Stepwise mutation of an antibody Fv against the signal recognition particle 19 kDa protein

The target was the signal recognition particle 19 kDa protein from an unclassified Candidatus Bathyarchaeota, an RNA-binding component of the particle. The sequence used may be one domain of it.

Target sequence: MKRINGLVIWPAYIDSNKSRSQGRRIPRKLAVKAPKLDEIAKAAKELGFTPKIYPEKAYPRAPYEKSGVVIVTGKIKKTDFIKKLAAKILEARQARERFK

The binder was an antibody Fv, made of a heavy-chain variable domain (HC) and a light-chain variable domain (LC).

Starting binder sequences: VH: EVQLVESGGGLIQPGGSLRLSCAASGLKIRLYEISWVRQAPGKGLEWVSVIHANGRTEYADSVKGRFTISRDNSKNTLYLQMNSLRAEDTAVYYCARQYFSRFSWGQGTLVTVSS VL: DIQMTQSPSSLSASVGDRVTITCQASQDIYNFLNWYQQKPGKAPKLLIYDADILHTGVPSRFSGSGSGTDFTFTISSLQPEDIATYYCQQDIDDPYTFGQGTRLEIK

The two are predicted to dock like this:
């Protein structure tokens, strides 16, 4: 497993609206539709990591979109981490819908 | 429905120790960040401590070194061990899920530190 | 630590009035801002999270707006049961600091 300080999390990594060539890095069934930067940051904090939000950064594969990015510090395997982020975001969305 | 129930408050002399408990139902505390928040009589809310899902803890500067947050995941219970208590620690102590989703607050437990 | 400053510290208003409370953060907190209502002897009750999202079961007369450092909480038509102290809280980074509170009274 690779130890990463300053792990870079682009929204495309976990976006179910993106293809693998467009930057998605987890299975579409585990991904979340149009994840937002604040959701990514909140999920990372919930998991016990320290996020920093950079809202004007452009993802290299889609530079015109300027999706922003979240940078996370801590020891974690990147693939497991981004799957956990997606799961936390999905759970939070479902909990909000369930209380309506 | 998430429910949080605090217990363990009481009257204690300065320098004493006390352990608060927070029994949770409706969520598994090992998966969620949960905080202690306190409110001195007639005063505002003050965040005290948090334990994150991965077990990392953080403390307000006013309690760092004296208070320890912990949990027993098998009992679904959160704890706050309070040592070297001072008069300014007198407050109602709340266990709170106050972050992201699944929000809930307990009803609080009163800790009075008085000579 | 991120300081949260509420204004005003207290206010009086009549039933039916529009009430506005502001909250200012000492640094950019994006939309990581919650609003709570607390009645005497009770635990705080979440009204609004993520700056402008109404929590389940909260009446629609309550609303929030803002982002970055400046935030506004509004009661569109004050009701007698809205007498309480109101707090903002940032949740971007620990310690998750609260504003000092705004005590709302009916004239």
């Amino acid at each position: 497993m690779k130890r990463i300080n300053g792990l870079v999390i682009w929204p495309a990594y976990i976006d179910s609206n993106k293809s693998r060539s467009q930057g998605r890095r987890i299975p579409r069934k585990l991904a979340v539709k149009a994840p937002k930067l604040d959701e990514i940051a909140k999920a990372a904090k919930e998991l016990g990591f320290t996020p920093k939000i950079y809202p004007e950064k452009a993802y290299p594969r889609a530079p015109y979109e300027k999706s922003g990015v979240v940078i996370v510090t801590g020891k974690i395997k990147k693939t497991d981490f981004i799957k956990k982020l997606a799961a936390k975001i999905l759970e939070a969305r479902q909990a909000r819908e369930r209380f309506k | 429905e998430v429910q949080l129930v605090e217990s363990g408050g009481g009257l204690i002399q300065p320098g004493g120790s006390l352990r608060l408990s927070c029994a949770a139902s409706g969520l598994k505390i090992r998966l969620y960040e949960i905080s202690w928040v306190r409110q001195a009589p007639g005063k505002g809310l003050e965040w005290v401590s948090v334990i994150h899902a991965n077990g990392r803890t953080e403390y307000a500067d006013s309690v760092k070194g004296r208070f320890t947050i912990s949990r027993d995941n098998s009992k679904n219970t959160l704890y706050l061990q309070m040592n070297s208590l001072r008069a300014e620690d007198t407050a109602v102590y709340y266990c709170a899920r106050q972050y992201f989703s699944r929000f809930s607050w307990g009803q609080g437990t009163l800790v009075t530190v008085s000579s | 630590d991120i300081q949260m400053t509420q204004s005003p510290s207290s206010l009086s208003a009549s039933v039916g009035d529009r009430v506005t409370i502001t909250c200012q953060a000492s640094q950019d907190i994006y939309n990581f801002l919650n609003w709570y209502q607390q009645k005497p002897g009770k635990a705080p009750k979440l009204l609004i999270y993520d700056a402008d999202i109404l929590h389940t079961g909260v009446p629609s007369r309550f609303s929030g707006s803002g982002s970055g450092t400046d935030f506004t909480f509004t009661i569109s038509s004050l009701q007698p049961e809205d007498i309480a102290t109101y707090y903002c809280q940032q949740d971007i980074d620990d310690p998750y600091t609260f504003g000092q509170g705004t005590r709302l009274e009916i004239k």

Residues were numbered sequentially along each chain, not by an antibody scheme. All structures and binding outcomes described here were computed by a structure prediction model; none was measured in an assay.

The predicted site combined helical residues (among them Asp38, Lys42, Lys45, Lys88, Glu91, Ala92 and Arg96), a strand around Thr50 to Ile53, and loop residues Gly48, Phe49 and Pro55. It was rich in lysine and arginine, with small greasy patches between the charges. In the starting design, HC His52, Asn54 and Arg56 met target Gly48, while HC Phe100 lay against Lys88 and Ala92. On the light chain, Tyr30 and Phe32 covered Ile53, Asn31 bonded to Asp38, Asp50 formed salt bridges with Lys42 and Arg96, and Thr56 reached Phe99. Each mutation below was made on the best design up to that point, called the reference.

The first step was HC Phe100 to Arg, in the third heavy-chain loop. Phe100 had rested on target Lys88 and Ala92. For this mutation the predicted outcome was a large loss of affinity, and the reference was kept. No binding arrangement could be modelled with confidence, so no new contacts could be read. The likely reason is that a positive charge replaced a greasy ring beside a lysine.

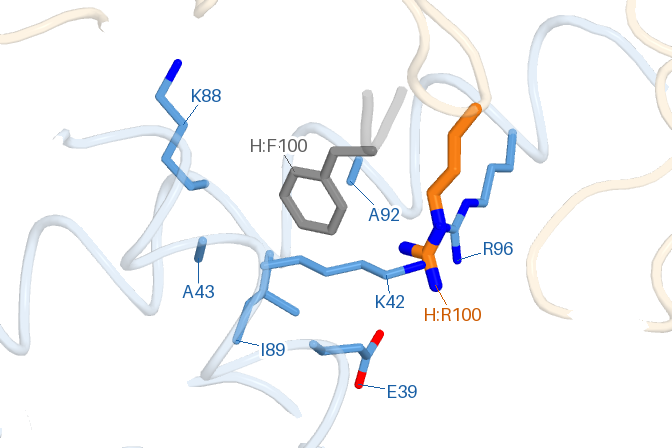
HC Phe100 to Arg laid onto the earlier design's pose, with the old side chain in gray, the new one in orange and target residues including Lys42, Lys88 and Ala92 in blue. In every panel, a dashed line is a polar contact in that particular model; the text counts only contacts that most of the models share.

The second step was LC Phe32 to Thr, in the first light-chain loop. Phe32 had packed against target Lys42 and Ile53. Under this mutation the predicted affinity of the binder moved sharply downward, and the reference stood. The model gave no dependable placement for the variant. Threonine is smaller and lacks an aromatic ring, so it probably could not cover the same surface.

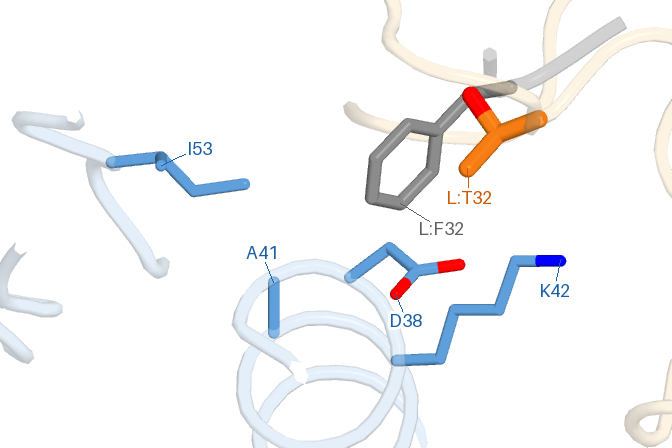
LC Phe32 to Thr, with target Asp38, Ala41, Lys42 and Ile53.

The third step was LC Asp50 to Asn, in the second light-chain loop. Asp50 had formed salt bridges with target Lys42 and Arg96. Compared with the reference, the mutation produced much looser predicted binding and was not carried forward. The new interface could not be resolved. Asparagine is close to aspartate in size but has no charge, which suggests that the negative charge itself mattered between two basic residues.

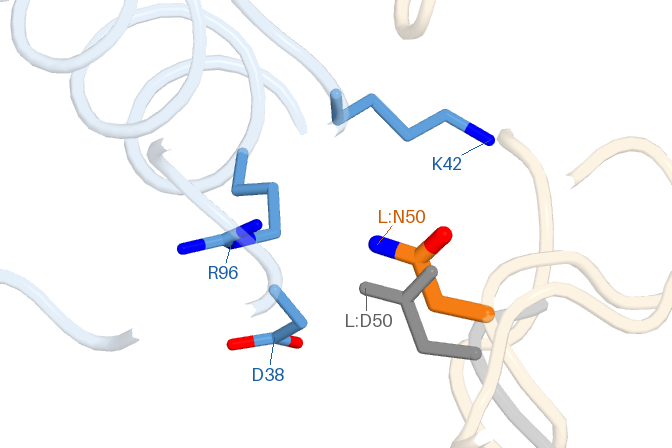
LC Asp50 to Asn, with target Asp38, Lys42 and Arg96.

The fourth step was LC Tyr96 to Lys, in the third light-chain loop. Tyr96 had only a marginal contact with target Lys45. Per the model, binding after the mutation moved upward relative to the reference, and the variant became the new reference. The new lysine sat near Lys45, a pairing of like charges that would normally be unfavorable. The contacts therefore did not explain the gain.

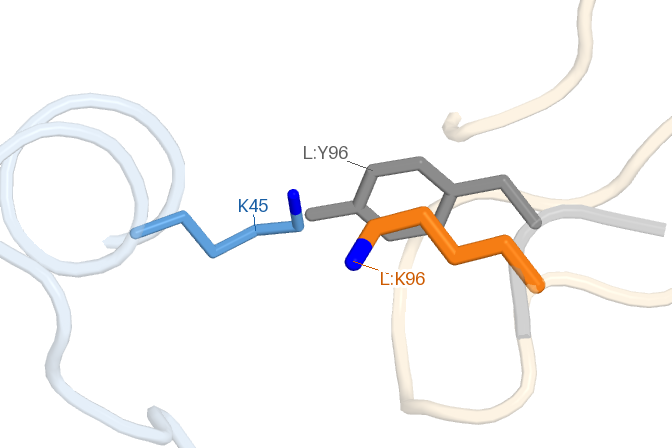
LC Tyr96 to Lys, with target Lys45.

The fifth step was HC His52 to Tyr, in the second heavy-chain loop, where His52 had packed on target Gly48. The predicted outcome was a loss of affinity, and the reference was retained. Tyr52 still packed on Gly48 and added Lys45. Around it, HC Leu31, Tyr32 and Glu33 gained hydrogen bonds to Lys88, Glu91 and Glu46, whereas HC Arg56, Tyr99 and Phe100 lost theirs to Thr50, Glu91 and Glu46. The larger ring may have shifted the heavy chain into a less favorable set of contacts.

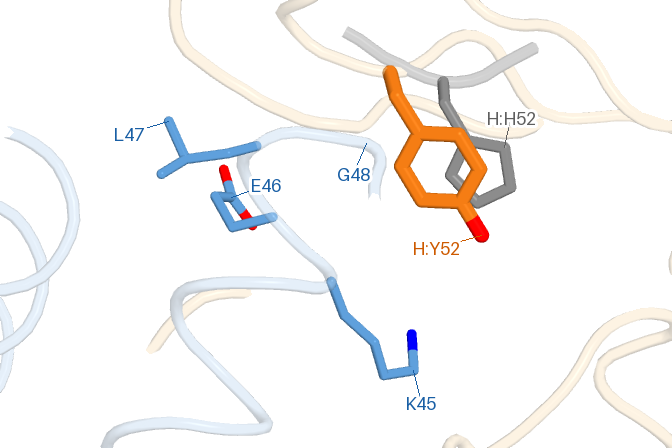
HC His52 to Tyr, with target Lys45, Glu46, Leu47 and Gly48.

The sixth step joined two light-chain mutations, Tyr30 to Ser in the first loop and Tyr49 to Asn in the framework. The Tyr30 side chain had hydrogen-bonded to the backbone of target Ile53 and packed on that residue; Tyr49 had grazed Arg96. Under the pair, the predicted affinity fell steeply, and neither mutation was kept. No reliable pose emerged. Both changes removed an aromatic ring, which may have cost contact area, but their separate effects could not be told apart.

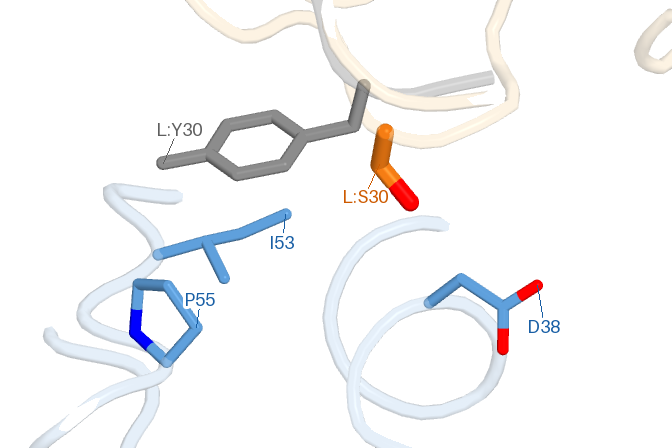
LC Tyr30 to Ser, with target Asp38, Ile53 and Pro55.

The seventh step repeated HC Phe100 to Arg, now on the reference carrying LC Lys96. In this background Phe100 packed on target Glu46, Lys88, Glu91 and Ala92, and its backbone bonded to Glu46. The mutation again produced far looser predicted binding than the reference, which remained in place. The variant's contacts were again indeterminate. Although two glutamates lay nearby, arginine did not substitute for phenylalanine, probably because the greasy ring was lost.

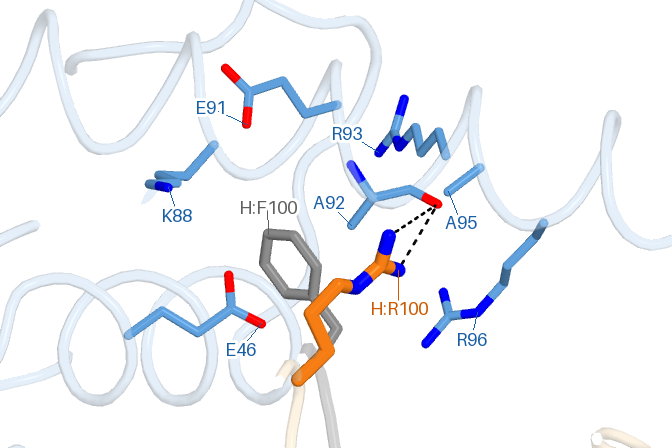
HC Phe100 to Arg in the later background, with target Glu46, Lys88, Glu91 and Ala92 among the residues drawn.

The eighth step was HC Glu33 to Lys, in the first heavy-chain loop. Glu33 had made slight contact with target Lys45. Per the model, binding moved strongly downward relative to the reference, and glutamate was retained. The model did not settle on an interface. Reversing the charge beside a lysine probably replaced a mild attraction with repulsion.

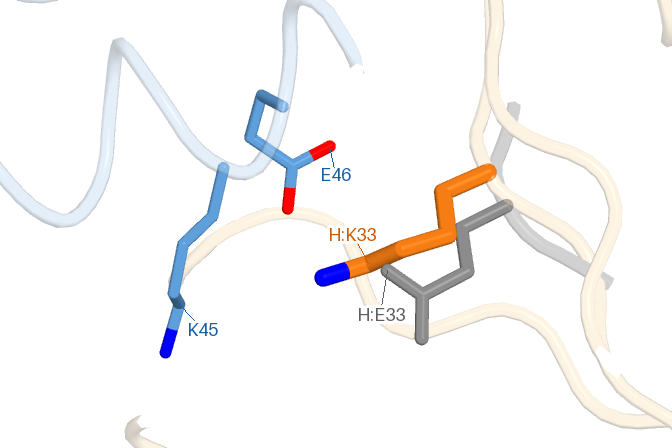
HC Glu33 to Lys, with target Lys45 and Glu46.

The ninth step was LC Tyr30 to Trp, at the position altered earlier together with Tyr49. Tyr30 still packed on target Ile53 and bonded through its side chain to that residue's backbone. The predicted outcome was essentially no change in affinity, and the reference was left as it was. Trp30 packed on both Ile53 and Pro55 but no longer made the hydrogen bond. The wider aromatic contact may have offset that loss.

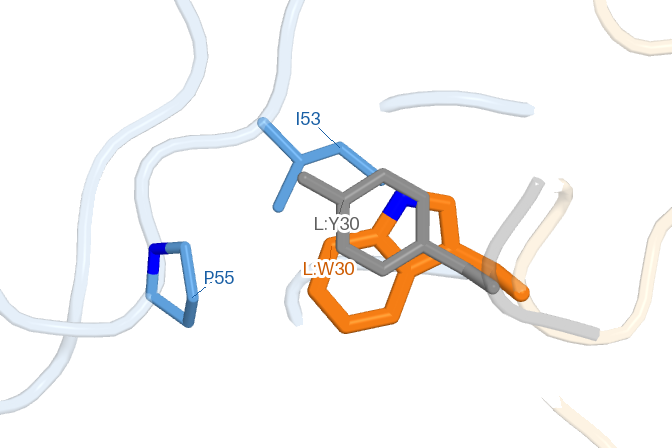
LC Tyr30 to Trp, with target Ile53 and Pro55.

The tenth step was HC Arg56 to Tyr, in the second heavy-chain loop. The Arg56 side chain had hydrogen-bonded to the backbone of target Gly48 and to Thr50. Under this mutation the predicted affinity dropped by a large margin, and arginine was kept. No trustworthy contacts were obtained for Tyr56. Tyrosine has fewer hydrogen-bonding groups than arginine and probably could not replace both bonds.

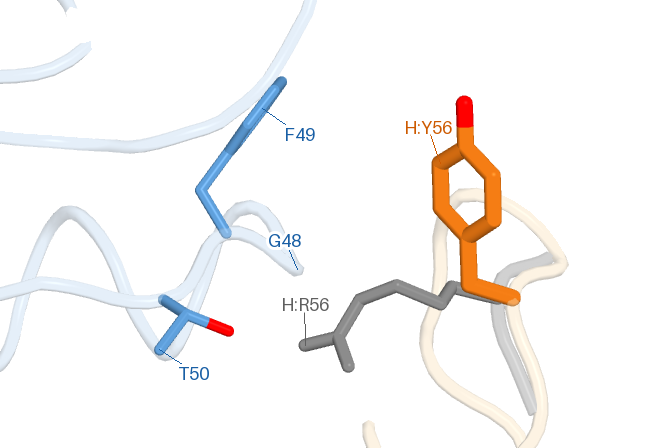
HC Arg56 to Tyr laid onto the earlier design's pose, with target Gly48, Phe49 and Thr50.

The eleventh step was HC Arg56 to Gln, starting from the same bonds to target Gly48 and Thr50. Compared with the reference, glutamine too produced much looser predicted binding, and the mutation was dropped. The pose was once more uncertain. Glutamine is polar but shorter than arginine and uncharged, so polarity alone was apparently not enough here.

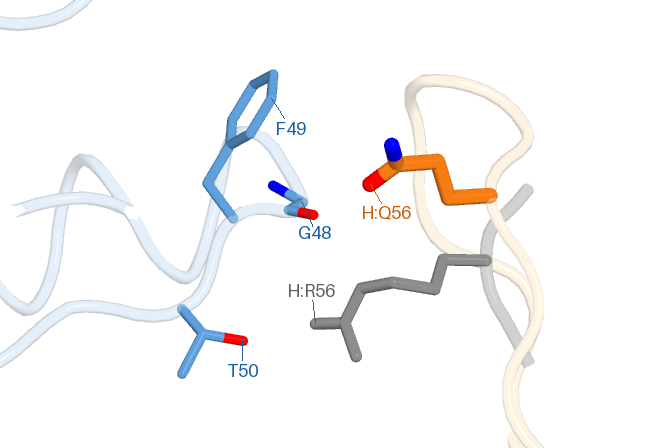
HC Arg56 to Gln, with target Gly48, Phe49 and Thr50.

The twelfth step joined LC Tyr30 to Phe, in the first loop, with LC Ile53 to Arg, in the second. Tyr30 had bonded to the backbone of target Ile53 and packed on it; the binder's own Ile53 had lain at the edge of target Arg96. Per the model, binding moved upward relative to the reference, and both mutations were carried forward. Phe30 packed on target Ile53 and Pro55 without the hydrogen bond. Arg53 packed on Arg96 despite the like charge, and LC Thr56 lost its bond to the Phe99 backbone. Added packing may have helped, but the gain could not be assigned to either mutation.

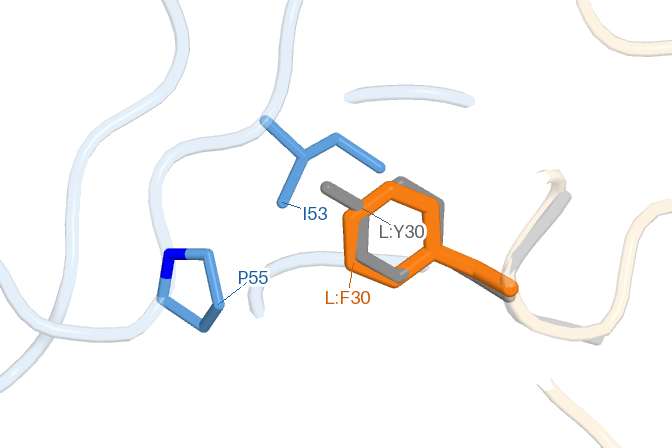
LC Tyr30 to Phe, with target Ile53 and Pro55.

The thirteenth step was LC Phe32 to Tyr. Phe32 had packed on target Lys42, Lys45 and Ile53. A large loss of affinity was the predicted outcome, and phenylalanine stayed in the reference. The variant yielded no well-defined interface. Tyrosine keeps the ring but adds a hydroxyl, which was perhaps poorly accommodated in this packed setting.

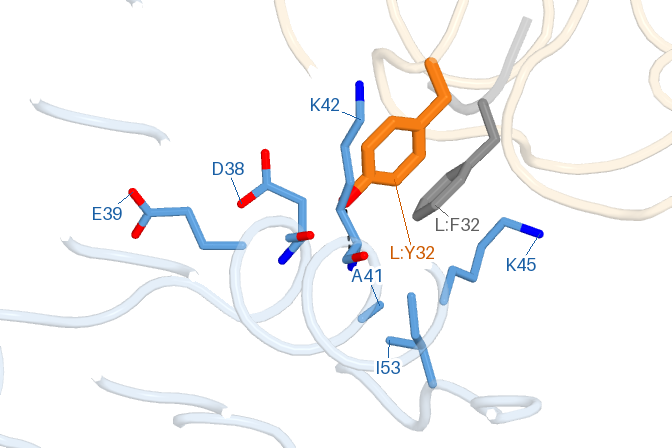
LC Phe32 to Tyr, with target Asp38, Ala41, Lys42, Lys45 and Ile53 among the residues drawn.

The fourteenth step was LC Asp91 to His, in the third light-chain loop. Asp91 had formed a salt bridge with target Lys45 and a hydrogen bond to it from its backbone. Under this mutation the predicted affinity moved upward, and His91 entered the reference. The backbone bond remained while the salt bridge disappeared. Losing an attraction does not account for a gain, so the contacts left this result unexplained.

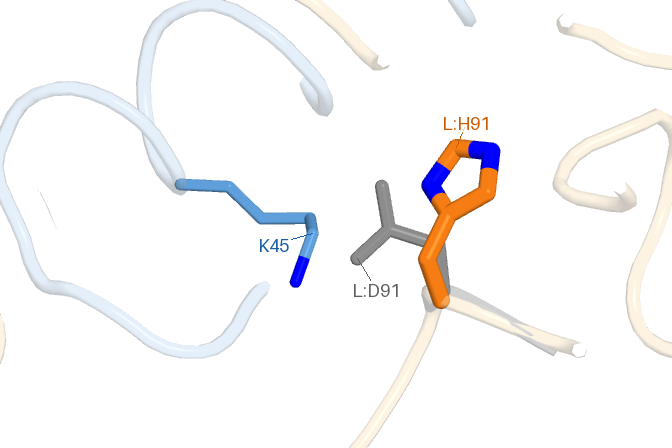
LC Asp91 to His, with target Lys45.

The fifteenth step was LC Ile92 to Tyr, beside the previous position. Ile92 had made only a fleeting contact with target Lys45. Compared with the reference, the mutation produced tighter predicted binding and was carried forward. The backbone of Tyr92 bonded to Lys45, while its side chain bonded to the backbone of Ile53 and packed on that residue. HC Phe100 also gained packing on Lys42, and LC Phe32 on Asp38 and Ala41. A side chain both aromatic and polar probably suited this spot.

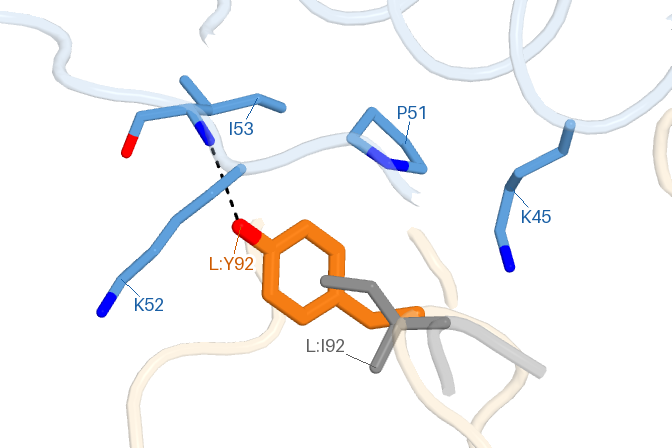
LC Ile92 to Tyr, with target Lys45, Pro51, Lys52 and Ile53.

The sixteenth step joined HC Tyr32 to His, in the first heavy-chain loop, with LC Tyr92 to Trp. HC Tyr32 had stood at the margin of target Glu46, and LC Tyr92 had made the contacts just described. Per the model, binding moved far downward relative to the reference, and both mutations were rejected. His32 remained marginal. Trp92 kept the backbone bond and packed on Lys45, Pro51, Lys52 and Ile53, but lost the side-chain bond, and LC Phe32 lost its packing on Ala41 and Ile53. The missing bond may have contributed, though the two mutations were not separated.

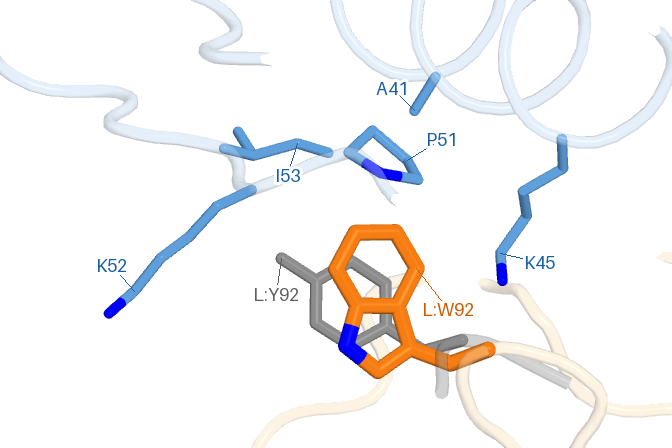
LC Tyr92 to Trp, with target Ala41, Lys45, Pro51, Lys52 and Ile53.

The seventeenth step was LC Tyr92 to Gly, which started from the same tyrosine contacts with target Lys45 and Ile53. The predicted outcome was a large loss of affinity, and Tyr92 was retained. Gly92 held no lasting contact with the target. HC Arg102 also lost its packing on Phe99, and LC Asn31 its bonds to Asp38 and Lys42. Glycine has no side chain with which to replace the tyrosine's contacts.

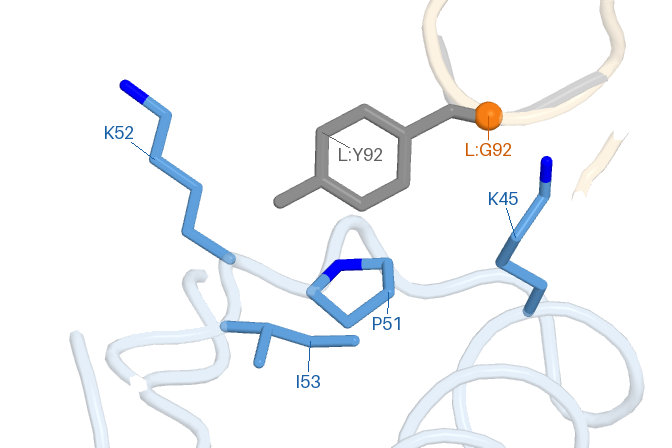
LC Tyr92 to Gly, with target Lys45, Pro51, Lys52 and Ile53.

The best design was therefore the one reached with LC Tyr92. It differed from the start by five light-chain mutations, Tyr30 to Phe, Ile53 to Arg, Asp91 to His, Ile92 to Tyr and Tyr96 to Lys, and its predicted binding was far stronger than that of the starting design.

Final binder sequences: VH: EVQLVESGGGLIQPGGSLRLSCAASGLKIRLYEISWVRQAPGKGLEWVSVIHANGRTEYADSVKGRFTISRDNSKNTLYLQMNSLRAEDTAVYYCARQYFSRFSWGQGTLVTVSS VL: DIQMTQSPSSLSASVGDRVTITCQASQDIFNFLNWYQQKPGKAPKLLIYDADRLHTGVPSRFSGSGSGTDFTFTISSLQPEDIATYYCQQHYDDPKTFGQGTRLEIK

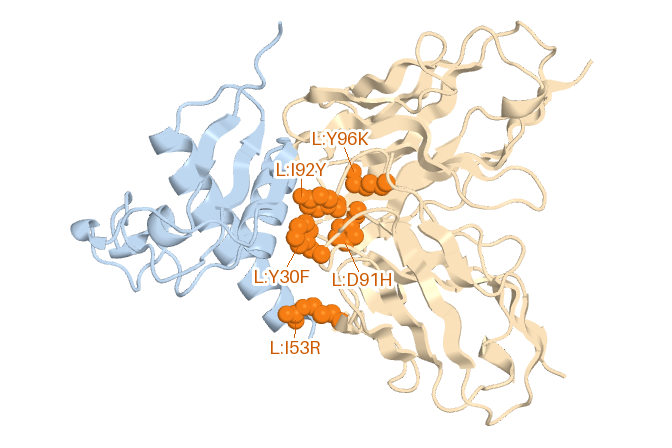
The whole final complex, with the target in pale blue, the binder in pale orange and the side chains that differ from the start shown as orange spheres.

Taken together, the predictions favored a binder that set aromatic side chains against the greasy patches of this target and placed charge selectively. HC100 and LC32 called for phenylalanine: arginine failed at the first in two backgrounds, and both threonine and tyrosine failed at the second. LC30 accepted tyrosine or tryptophan about equally, and phenylalanine was part of a favorable pair; serine appeared only in an unfavorable pair, so the case against it was weaker. At LC92, tyrosine was favored over isoleucine and glycine, while tryptophan was tested only alongside another mutation.

Among the polar positions, HC56 needed arginine to meet Gly48 and Thr50, and LC50 needed the negative charge of aspartate near Lys42. Histidine was preferred to tyrosine at HC52. Lysine was to be avoided at HC33, near Lys45, yet basic residues were not excluded everywhere: lysine was favored at LC96, and arginine at LC53 belonged to a favorable pair. Nor was every salt bridge worth keeping, since histidine was preferred to aspartate at LC91. On this basic surface, the predictions favored judging charge position by position rather than by a single rule.